A binder at this site has to handle mixed chemistry: the target's strands carry greasy and aromatic side chains close to charged ones, so covering the former risks burying the latter without partners. The target is a DUF1579 domain-containing protein from Sphingomonas, possibly just one domain of it, and the binder is a nanobody. All structures and binding effects here come from computation, not from experiment.

Target sequence: MIRPTLRLALLPAALALAAAAHPPEIEQQLAFLAGDWTMAGKESQYRDNCTWFDDRSFIVCDTTDGRPGGHHSVAVLGWSKADGHFTYQQYDNSGRSRTERCYPNDRKGITCLGSLKTDEGFVETRSHIWPTPTGLGISQDRATNGGAFKEVGRVDYIRRR

Starting nanobody, numbered sequentially rather than by an antibody scheme: EVQLVESGGGLVQAGGSLRLSCAASGFTFRYYAMTWYRQAPGKEREWVAAISFSGSTYYADSVKGRFTISRDNSKNTVYLQMNSLKPEDTAVYYCNVNLDEGYGVSLDYWGQGTQVTVSS

Computed backbone of the complex, before any changes:
Amino acid sequence: MIRPTLRLALLPAALALAAAAHPPEIEQQLAFLAGDWTMAGKESQYRDNCTWFDDRSFIVCDTTDGRPGGHHSVAVLGWSKADGHFTYQQYDNSGRSRTERCYPNDRKGITCLGSLKTDEGFVETRSHIWPTPTGLGISQDRATNGGAFKEVGRVDYIRRR
Amino acid sequence: EVQLVESGGGLVQAGGSLRLSCAASGFTFRYYAMTWYRQAPGKEREWVAAISFSGSTYYADSVKGRFTISRDNSKNTVYLQMNSLKPEDTAVYYCNVNLDEGYGVSLDYWGQGTQVTVSS
């Protein structure tokens, strides 16, 4: 079982230093997410409207696949003082909720780590989000039952007009 | 590996009925909406019907009242009962699932399709 490469996310986050205070410049680390997003070729269907919560502590995204019965979710992303890291929390119209641990990535964006239990074991997920000249890049990798991560998809967001 | 396998297509006279099935594997079926599409020769693929994880159903106007989508979570199978068939229902019918749960990453999976031909 278990993630490949010794579960890199656990080692740095599990140290006693995880009790560190609010990281500097949280607004600047998250500002690239704020916007009213869509995908090229799906402008009439898909929307991800990401806005600041109140005092700019969190980004709140309302995601809609505009087809009947399509995906609809609300997510909150930001720094969790209680946990000492960035946190992504989502609730969707299939009755699912999830919480993911997130950290800055090497593309000036954020990567979120999660897991799903399945009938055949578990799936580990990495969701990468980063700024691009025209919007956002988003990709997801998955590993099944401790196997290797494989990219399962990639999209580019553009701003809605 | 995600797999969707459609069956139940065939040749039928106008006014007749067919029941399509789509057997799913490789994901936790009960968590996801399932969708039927169709594609007639020379046309773009068209959305037909959807069923949510909780059983709520949705239909294109062109099939409403004639088609019924249903699911059986114990068999990992979605069905499309097609009644009062018309020649314009002639198409390859595709089963679809989208495993994307909020990040916008396109995780659409499709079956191979099953041909439905409605003769006048």
């Amino acid at each position: 079982m278990i993630r490949p490469t010794l579960r890199l996310a656990l080692l740095p986050a599990a140290l006693a230093l995880a009790a560190a205070a609010h990281p500097p410049e949280i607004e600047q680390q998250l500002a690239f997410l704020a916007g009213d997003w869509t995908m090229a070729g799906k402008e009439s269907q898909y929307r991800d409207n990401c806005t600041w919560f109140d005092d700019r502590s969190f980004i709140v995204c309302d995601t809609t696949d505009g087809r009947p019965g399509g995906h609809h979710s609300v997510a909150v992303l930001g720094w969790s003082k209680a946990d000492g890291h960035f946190t992504y929390q989502q609730y969707d119209n299939s009755g699912r909720s999830r919480t993911e641990r997130c950290y800055p990535n090497d593309r000036k964006g954020i990567t979120c780590l999660g897991s799903l239990k399945t009938d055949e074991g578990f799936v580990e997920t990495r969701s990468h989000i980063w700024p691009t000249p025209t919007g956002l890049g988003i990709s997801q990798d998955r590993a099944t039952n401790g196997g290797a991560f494989k990219e399962v998809g990639r999209v580019d967001y553009i701003r809605r007009r | 590996e995600v797999q969707l396998v459609e069956s139940g297509g065939g040749l039928v006279q106008a006014g007749g009925s067919l029941r399509l099935s789509c057997a799913a594997s490789g994901f936790t079926f009960r968590y996801y909406a399932m969708t039927w599409y169709r594609q007639a020769p020379g046309k773009e693929r068209e959305w037909v019907a959807a069923i949510s994880f909780s059983g709520s159903t949705y239909y294109a106007d062109s099939v409403k009242g004639r088609f019924t989508i249903s699911r059986d979570n114990s068999k990992n199978t979605v069905y499309l009962q097609m009644n009062s068939l018309k020649p314009e229902d002639t198409a390859v019918y595709y089963c679809n699932v989208n495993l994307d749960e909020g990040y916008g990453v396109s995780l659409d999976y499709w079956g191979q399709g099953t041909q439905v031909t409605v003769s006048s």

At the start, the binder's CDR3 lies against the target's strands, with Tyr103 on target Tyr88 and Ile129. CDR1 meets target Arg96, while CDR2 and the framework cover the target loop from Arg67 to Gly69. Each step makes one or more swaps in the binder, always starting from the best design so far.

The first step swaps Tyr103 to Phe and Ser106 to Arg, and predicted binding is improved. Position 103 gives up a hydrogen bond to target Glu100 and now meets target Leu33 and Leu77 alongside Tyr88 and Ile129, surroundings that suit a nonpolar ring. Arg106 reaches target Tyr46 and Thr63, where serine had little contact. The pose also shifts, so neither swap can take the credit alone. Both are kept.

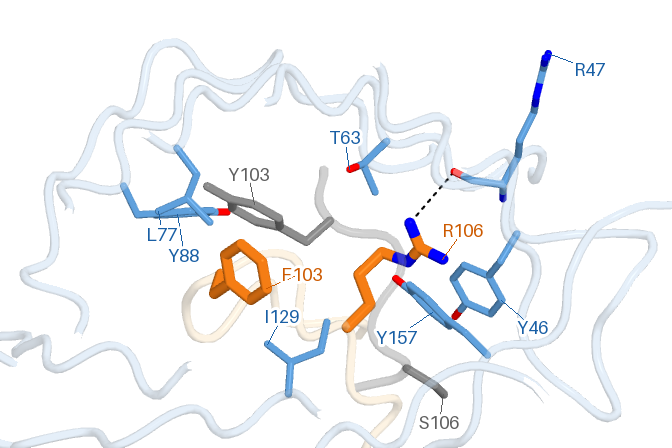
Tyr103 to Phe and Ser106 to Arg near target Tyr88, Ile129 and Tyr46, with the old binder laid onto the new pose; old side chains are gray, new ones orange and target residues blue. Here and below, any dashes link polar atoms that lie close in one sampled model; some don't hold up in repeat predictions, and the text doesn't count them.

Glu101 to Leu with Gly102 to Pro ranks lower and is dropped. The variant cannot be placed reliably on the target. Leucine cannot replace Glu101's salt bridge to target Arg142, and proline may restrict a backbone that needs glycine's freedom.

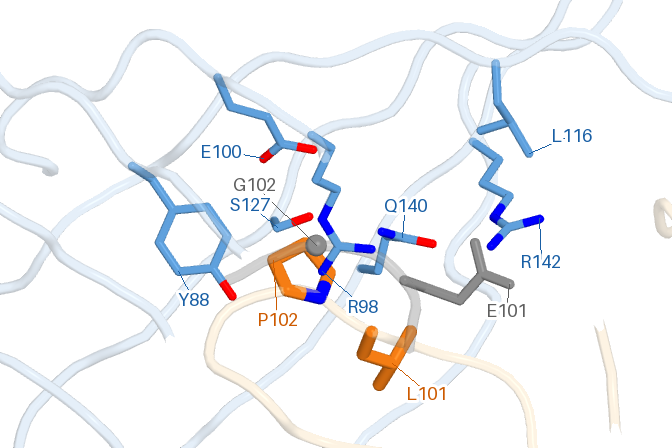
Glu101 to Leu and Gly102 to Pro, with target Ser127, Gln140 and Arg142.

Arg106 to Pro leaves predicted binding essentially unchanged. Proline keeps the contact with target Tyr46 and exchanges target Thr63 for Met39 and Val155, suggesting that this spot needs no positive charge. Arginine stays.

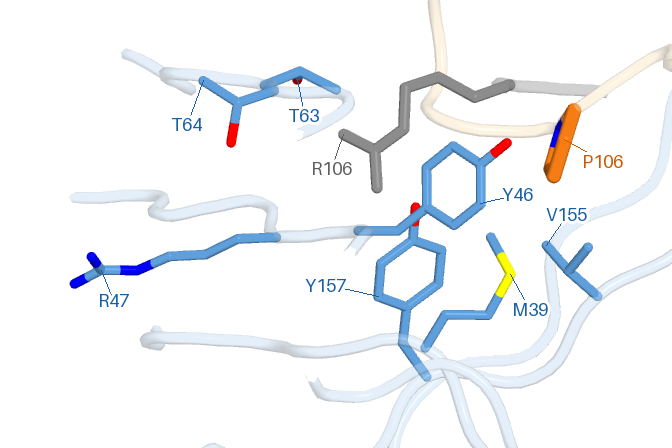
Arg106 to Pro, with target Met39, Tyr46, Thr63 and Val155.

Swapping Asn98 to Gly, Leu107 to Tyr and Asp108 to Lys brings a large predicted loss, and none is kept. The binding pose becomes uncertain. Asn98 and Asp108 both hydrogen-bond to target Tyr46 in the best design so far, and Asp108 pairs with target Lys42 and Arg67. Lysine would face like charges there, a plausible cause, though the other swaps may contribute.

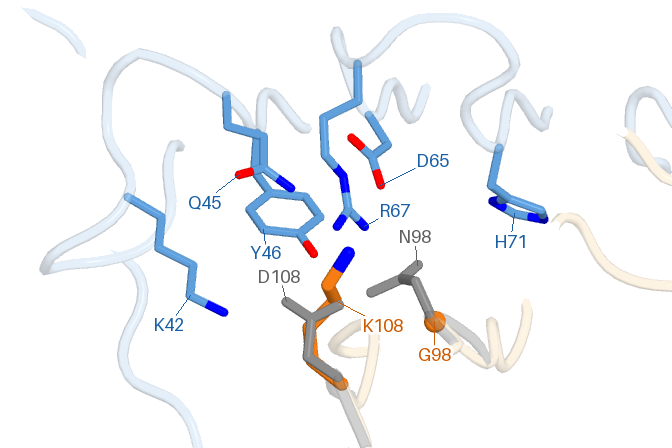
Asp108 to Lys and Asn98 to Gly, laid onto the earlier pose, with target Lys42, Tyr46 and Arg67.

Phe103 to Trp together with Asp108 to Met is expected to hurt and is discarded. Again no dependable pose emerges. Methionine forfeits the aspartate's salt bridges, and tryptophan may be too bulky between target Leu33, Tyr88 and Ile129.

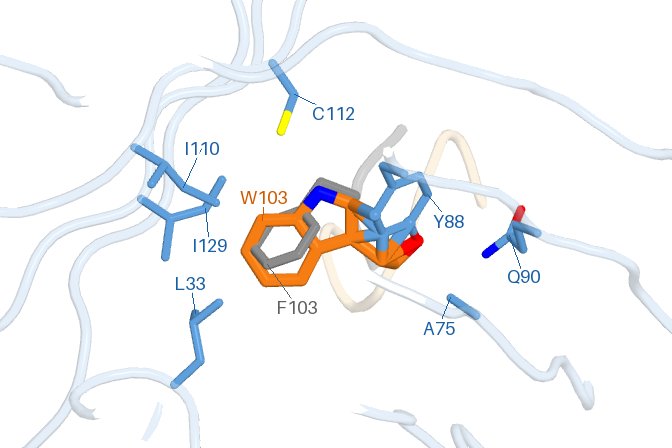
Phe103 to Trp, with target Leu33, Tyr88 and Ile129.

With Tyr32 to His and Asp100 to Gln, the design ranks higher, and both carry forward. His32 largely lets go of target Arg96. Position 100 loses its salt bridge to target Arg98 but hydrogen-bonds to target His71 and, through its backbone, to Arg96. Binder Glu101 also pairs with that arginine, so the benefit may come from a rearranged polar network.

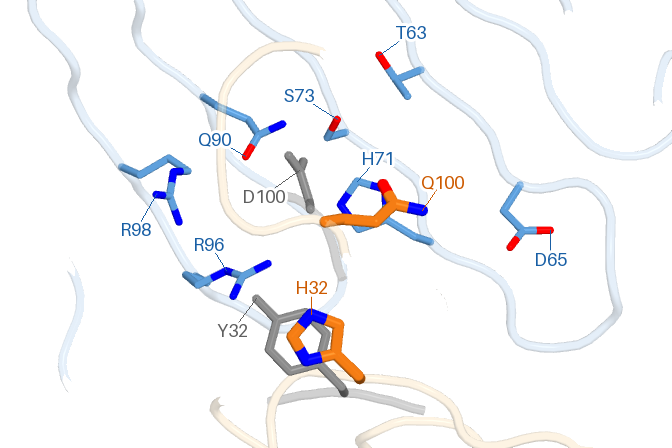
Asp100 to Gln and Tyr32 to His, with target His71, Arg96 and Arg98.

Ser52 to Asp, made alone in CDR2, gives a predicted gain and is kept. Serine only grazes target Gly69, whereas aspartate rests against it. A closer fit to this loop may be the reason; the contacts show no role for the charge.

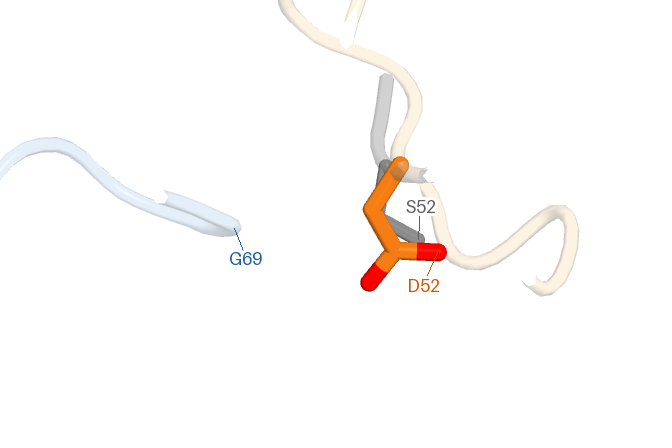
Ser52 to Asp beside target Gly69.

Changing Asp52 to Gly reduces predicted binding. Glycine makes no lasting contact with the target, which supports the idea that a side chain must reach target Gly69. Aspartate is retained.

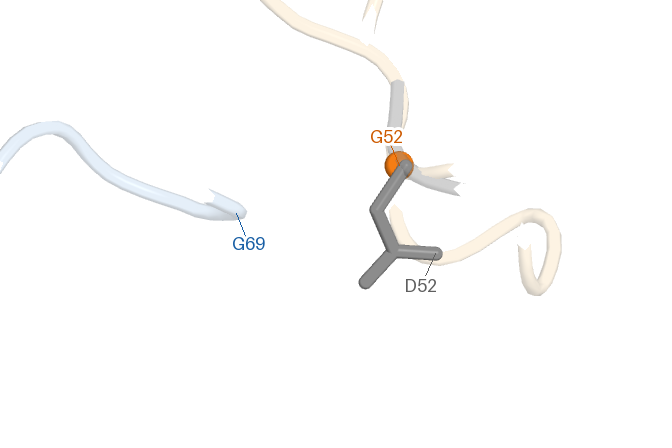
Asp52 to Gly beside target Gly69.

Asn96 to Gly plus Val105 to Thr ranks lower, so both are dropped. Glycine removes a hydrogen bond to target Arg67, while threonine sits on target Gln140 as valine does. The lost bond is the more visible suspect, but binder Asp52 and Arg106 also lose contacts.

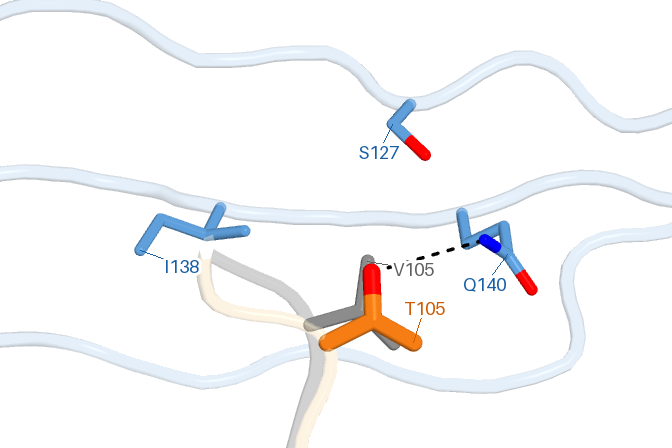
Val105 to Thr, with target Ser127, Ile138 and Gln140.

Next come Asp52 to Asn, Gln100 to Arg, Phe103 to Leu and Arg106 to Ser, for a predicted loss. Arg100 gains a salt bridge to target Asp65, and Leu103 stays among nonpolar neighbors. However, Asn52 scarcely reaches target Gly69, and Ser106 lacks arginine's hydrogen bonds to target Tyr157 and the backbone of Arg47 and Thr64. The blame cannot be apportioned, and none is kept.

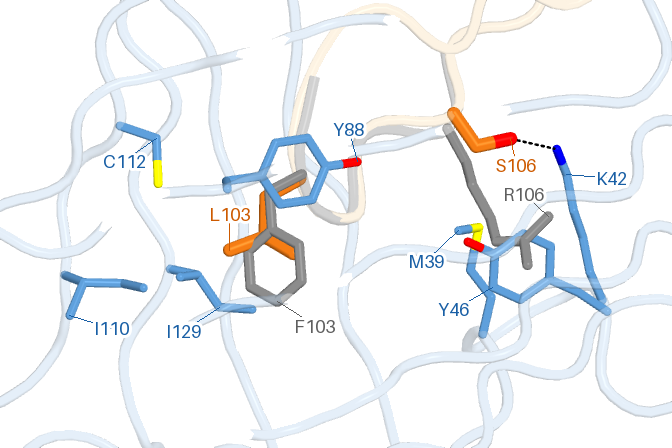
Phe103 to Leu and Arg106 to Ser, with target Tyr88, Ile129, Met39 and Tyr46.

Predicted binding is about the same after Tyr31 to Phe and Phe103 to Tyr. Either ring at 31 lies on target Ser94 and Arg96, and Tyr103 occupies much the same pocket as phenylalanine. The hydroxyls appear to matter little, and the swaps are not adopted.

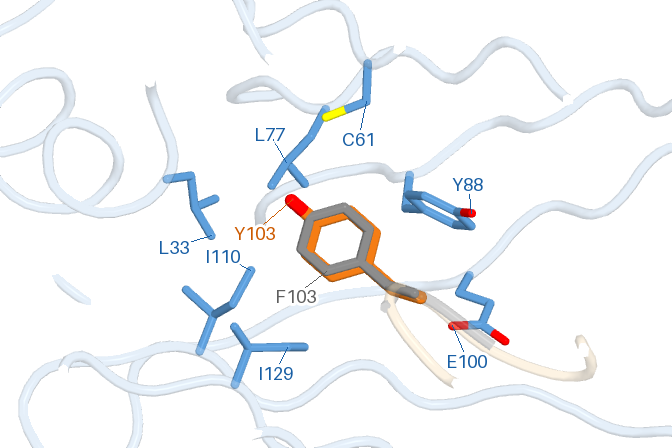
Phe103 to Tyr, with target Leu33, Leu77, Tyr88 and Ile129.

Gly102 to Leu with Leu107 to Arg ranks far lower and is set aside. No trustworthy pose is found. Gly102 lies near target Arg98, Glu100 and Ser127, perhaps without room for leucine, and arginine would bring a charge to the nonpolar contact with target Val152 and Gly153.

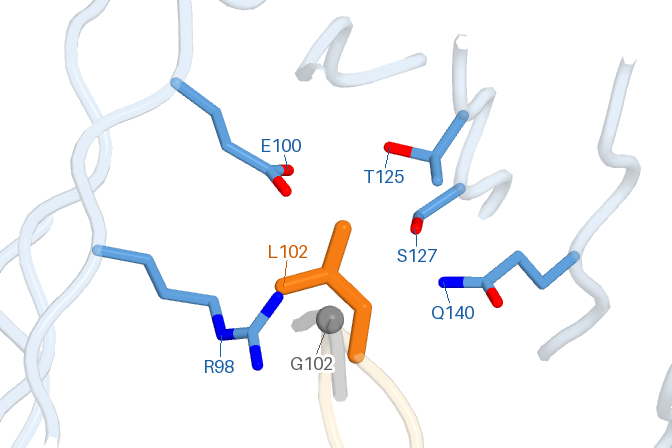
Gly102 to Leu, with target Arg98, Glu100 and Ser127.

Gln100 to Lys makes no appreciable difference to predicted binding. Both long side chains lie against target His71, so reach may count for more than charge. Glutamine remains.

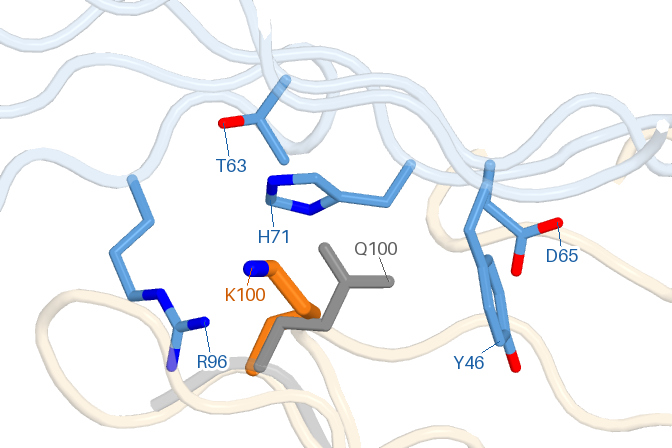
Gln100 to Lys, with target Asp65, His71 and Arg96.

The combination of Thr28 to Ala, Phe103 to Tyr and Arg106 to Pro ranks about level and is not carried forward. Position 28 stays at the interface's edge. Proline keeps target Met39 and Tyr46 but loses arginine's hydrogen bonds, perhaps offset by new backbone bonds from binder Tyr103 to target Glu100 and Ser127.

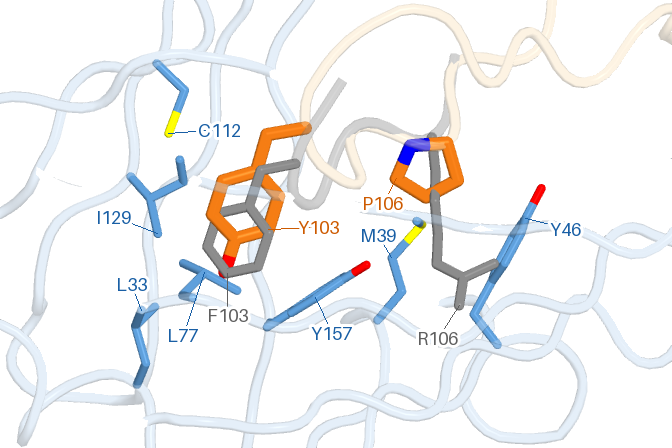
Phe103 to Tyr and Arg106 to Pro, with target Cys112, Ile129, Met39 and Tyr46.

Thr28 to Asp, Ala33 to Pro and Gly104 to Leu are together expected to help, and all are kept. Asp28 hardly contacts the target, but Pro33 settles on target Gly70. Leu104 preserves glycine's backbone hydrogen bond to target Tyr157 and adds packing against target Asp48. The added surface at 33 and 104 is a likely explanation.

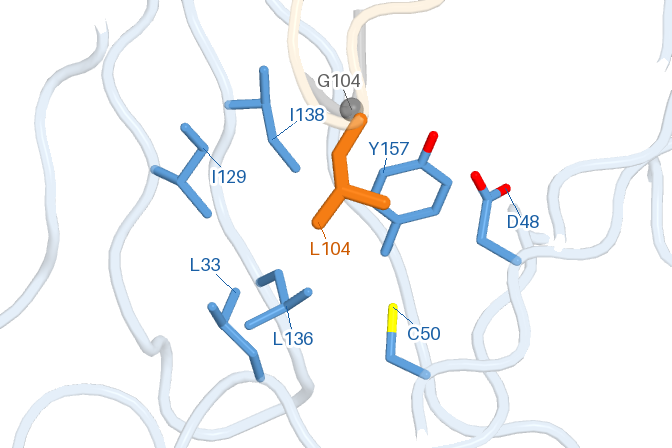
Gly104 to Leu, with target Asp48, Leu136, Ile138 and Tyr157.

Predicted binding is sharply reduced by Asp28 to Arg with Leu107 to Val. Arg28 touches target Lys117 and Thr118 but brings its positive charge close to target Arg96 and Arg98. The shorter Val107 loses leucine's contact with target Gly153. Repulsion and poorer packing could both contribute, and the pair is dropped.

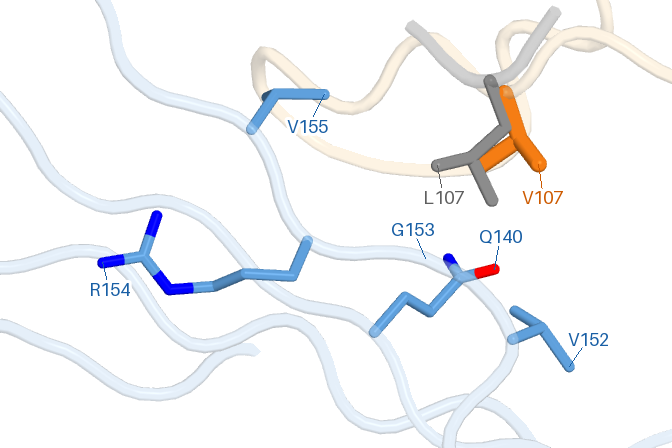
Leu107 to Val, with target Val152, Gly153 and Val155.

Swapping Tyr31 to His, Thr35 to His, Phe103 to Ile and Arg106 to Leu improves predicted binding. His31 keeps tyrosine's contacts, and His35 reaches target Arg67. Ile103 fits against target Leu77, Tyr88, Cys112 and Ile129, so an aromatic ring seems optional. Leu106 trades arginine's polar bonds, including a salt bridge to target Asp48, for packing among target Met39, Tyr46, Thr63 and Tyr157. Binder Asp28 now pairs with target Arg96. The swaps carry forward as a group, their separate effects unknown.

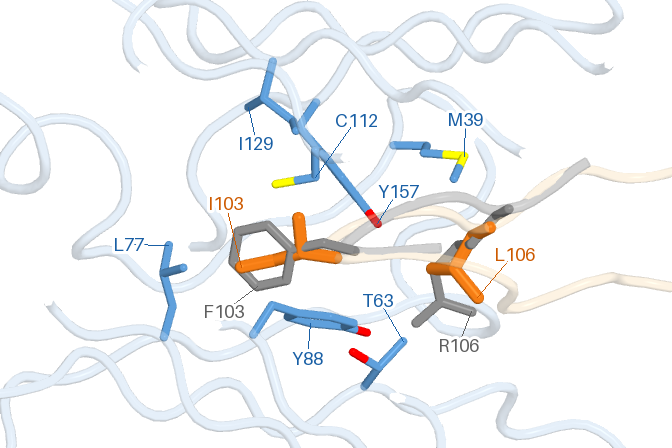
Arg106 to Leu and Phe103 to Ile, with target Met39, Tyr157, Tyr88 and Ile129.

His31 to Ser with Leu107 to Trp ranks lower and is not kept. Tryptophan spreads beyond leucine's patch onto target Ile138, Ser139 and Arg154, and Ser31 makes a backbone hydrogen bond to target Ser94. Yet CDR1 loses the salt bridge from Asp28 to target Arg96 and the contact of Pro33 with target His71, which may outweigh the extra surface.

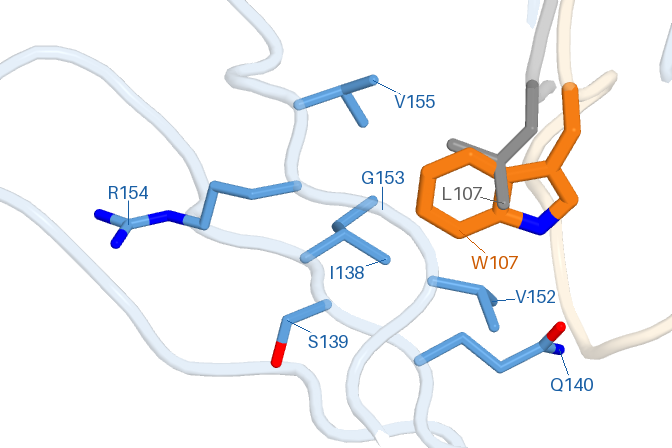
Leu107 to Trp, with target Ile138, Gln140, Gly153 and Val155.

The best design overall is the one completed by His31, His35, Ile103 and Leu106. It ranks far higher than the start, and its interface is predicted with confidence.

Final sequence: EVQLVESGGGLVQAGGSLRLSCAASGFDFRHHPMHWYRQAPGKEREWVAAIDFSGSTYYADSVKGRFTISRDNSKNTVYLQMNSLKPEDTAVYYCNVNLQEGILVLLDYWGQGTQVTVSS

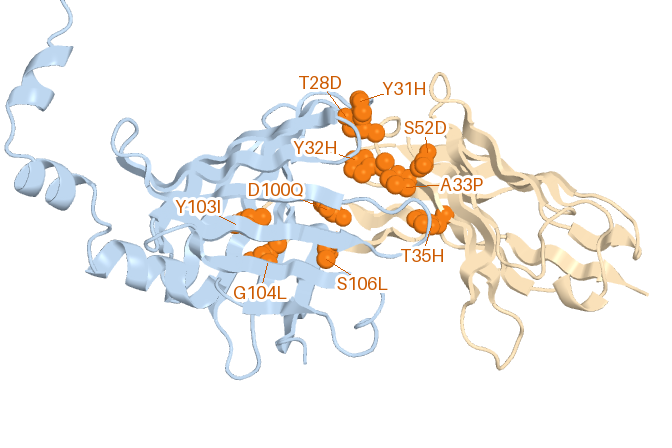
The whole final complex, with the target pale blue, the binder pale orange and side chains that differ from the start as orange spheres.

The predictions favor a CDR3 with a nonpolar center and polar anchors on either side. Binder position 103 suits isoleucine, phenylalanine or tyrosine against target Tyr88 and Ile129. Leu104 covers target Leu136, Ile138 and Tyr157, and Leu106 lies on target Met39 and Tyr46, though arginine and proline are also accommodated there. Around them, the best design keeps acids at 101 and 108 for target Arg142 and Lys42, asparagines at 96 and 98 for target Arg67 and Tyr46, and a long polar side chain at 100 for target His71. Outside CDR3, the clearest predicted preference is Asp52 against target Gly69, with Pro33 and His35 on the same target loop and Asp28 facing target Arg96.

The changes to avoid are glycine at 52, positive charge at 28 or 108, removal of the polar anchors, and any replacement tried for Gly102 or Leu107. Apart from glycine at 52, these warnings come from combined swaps, so each remains an inference.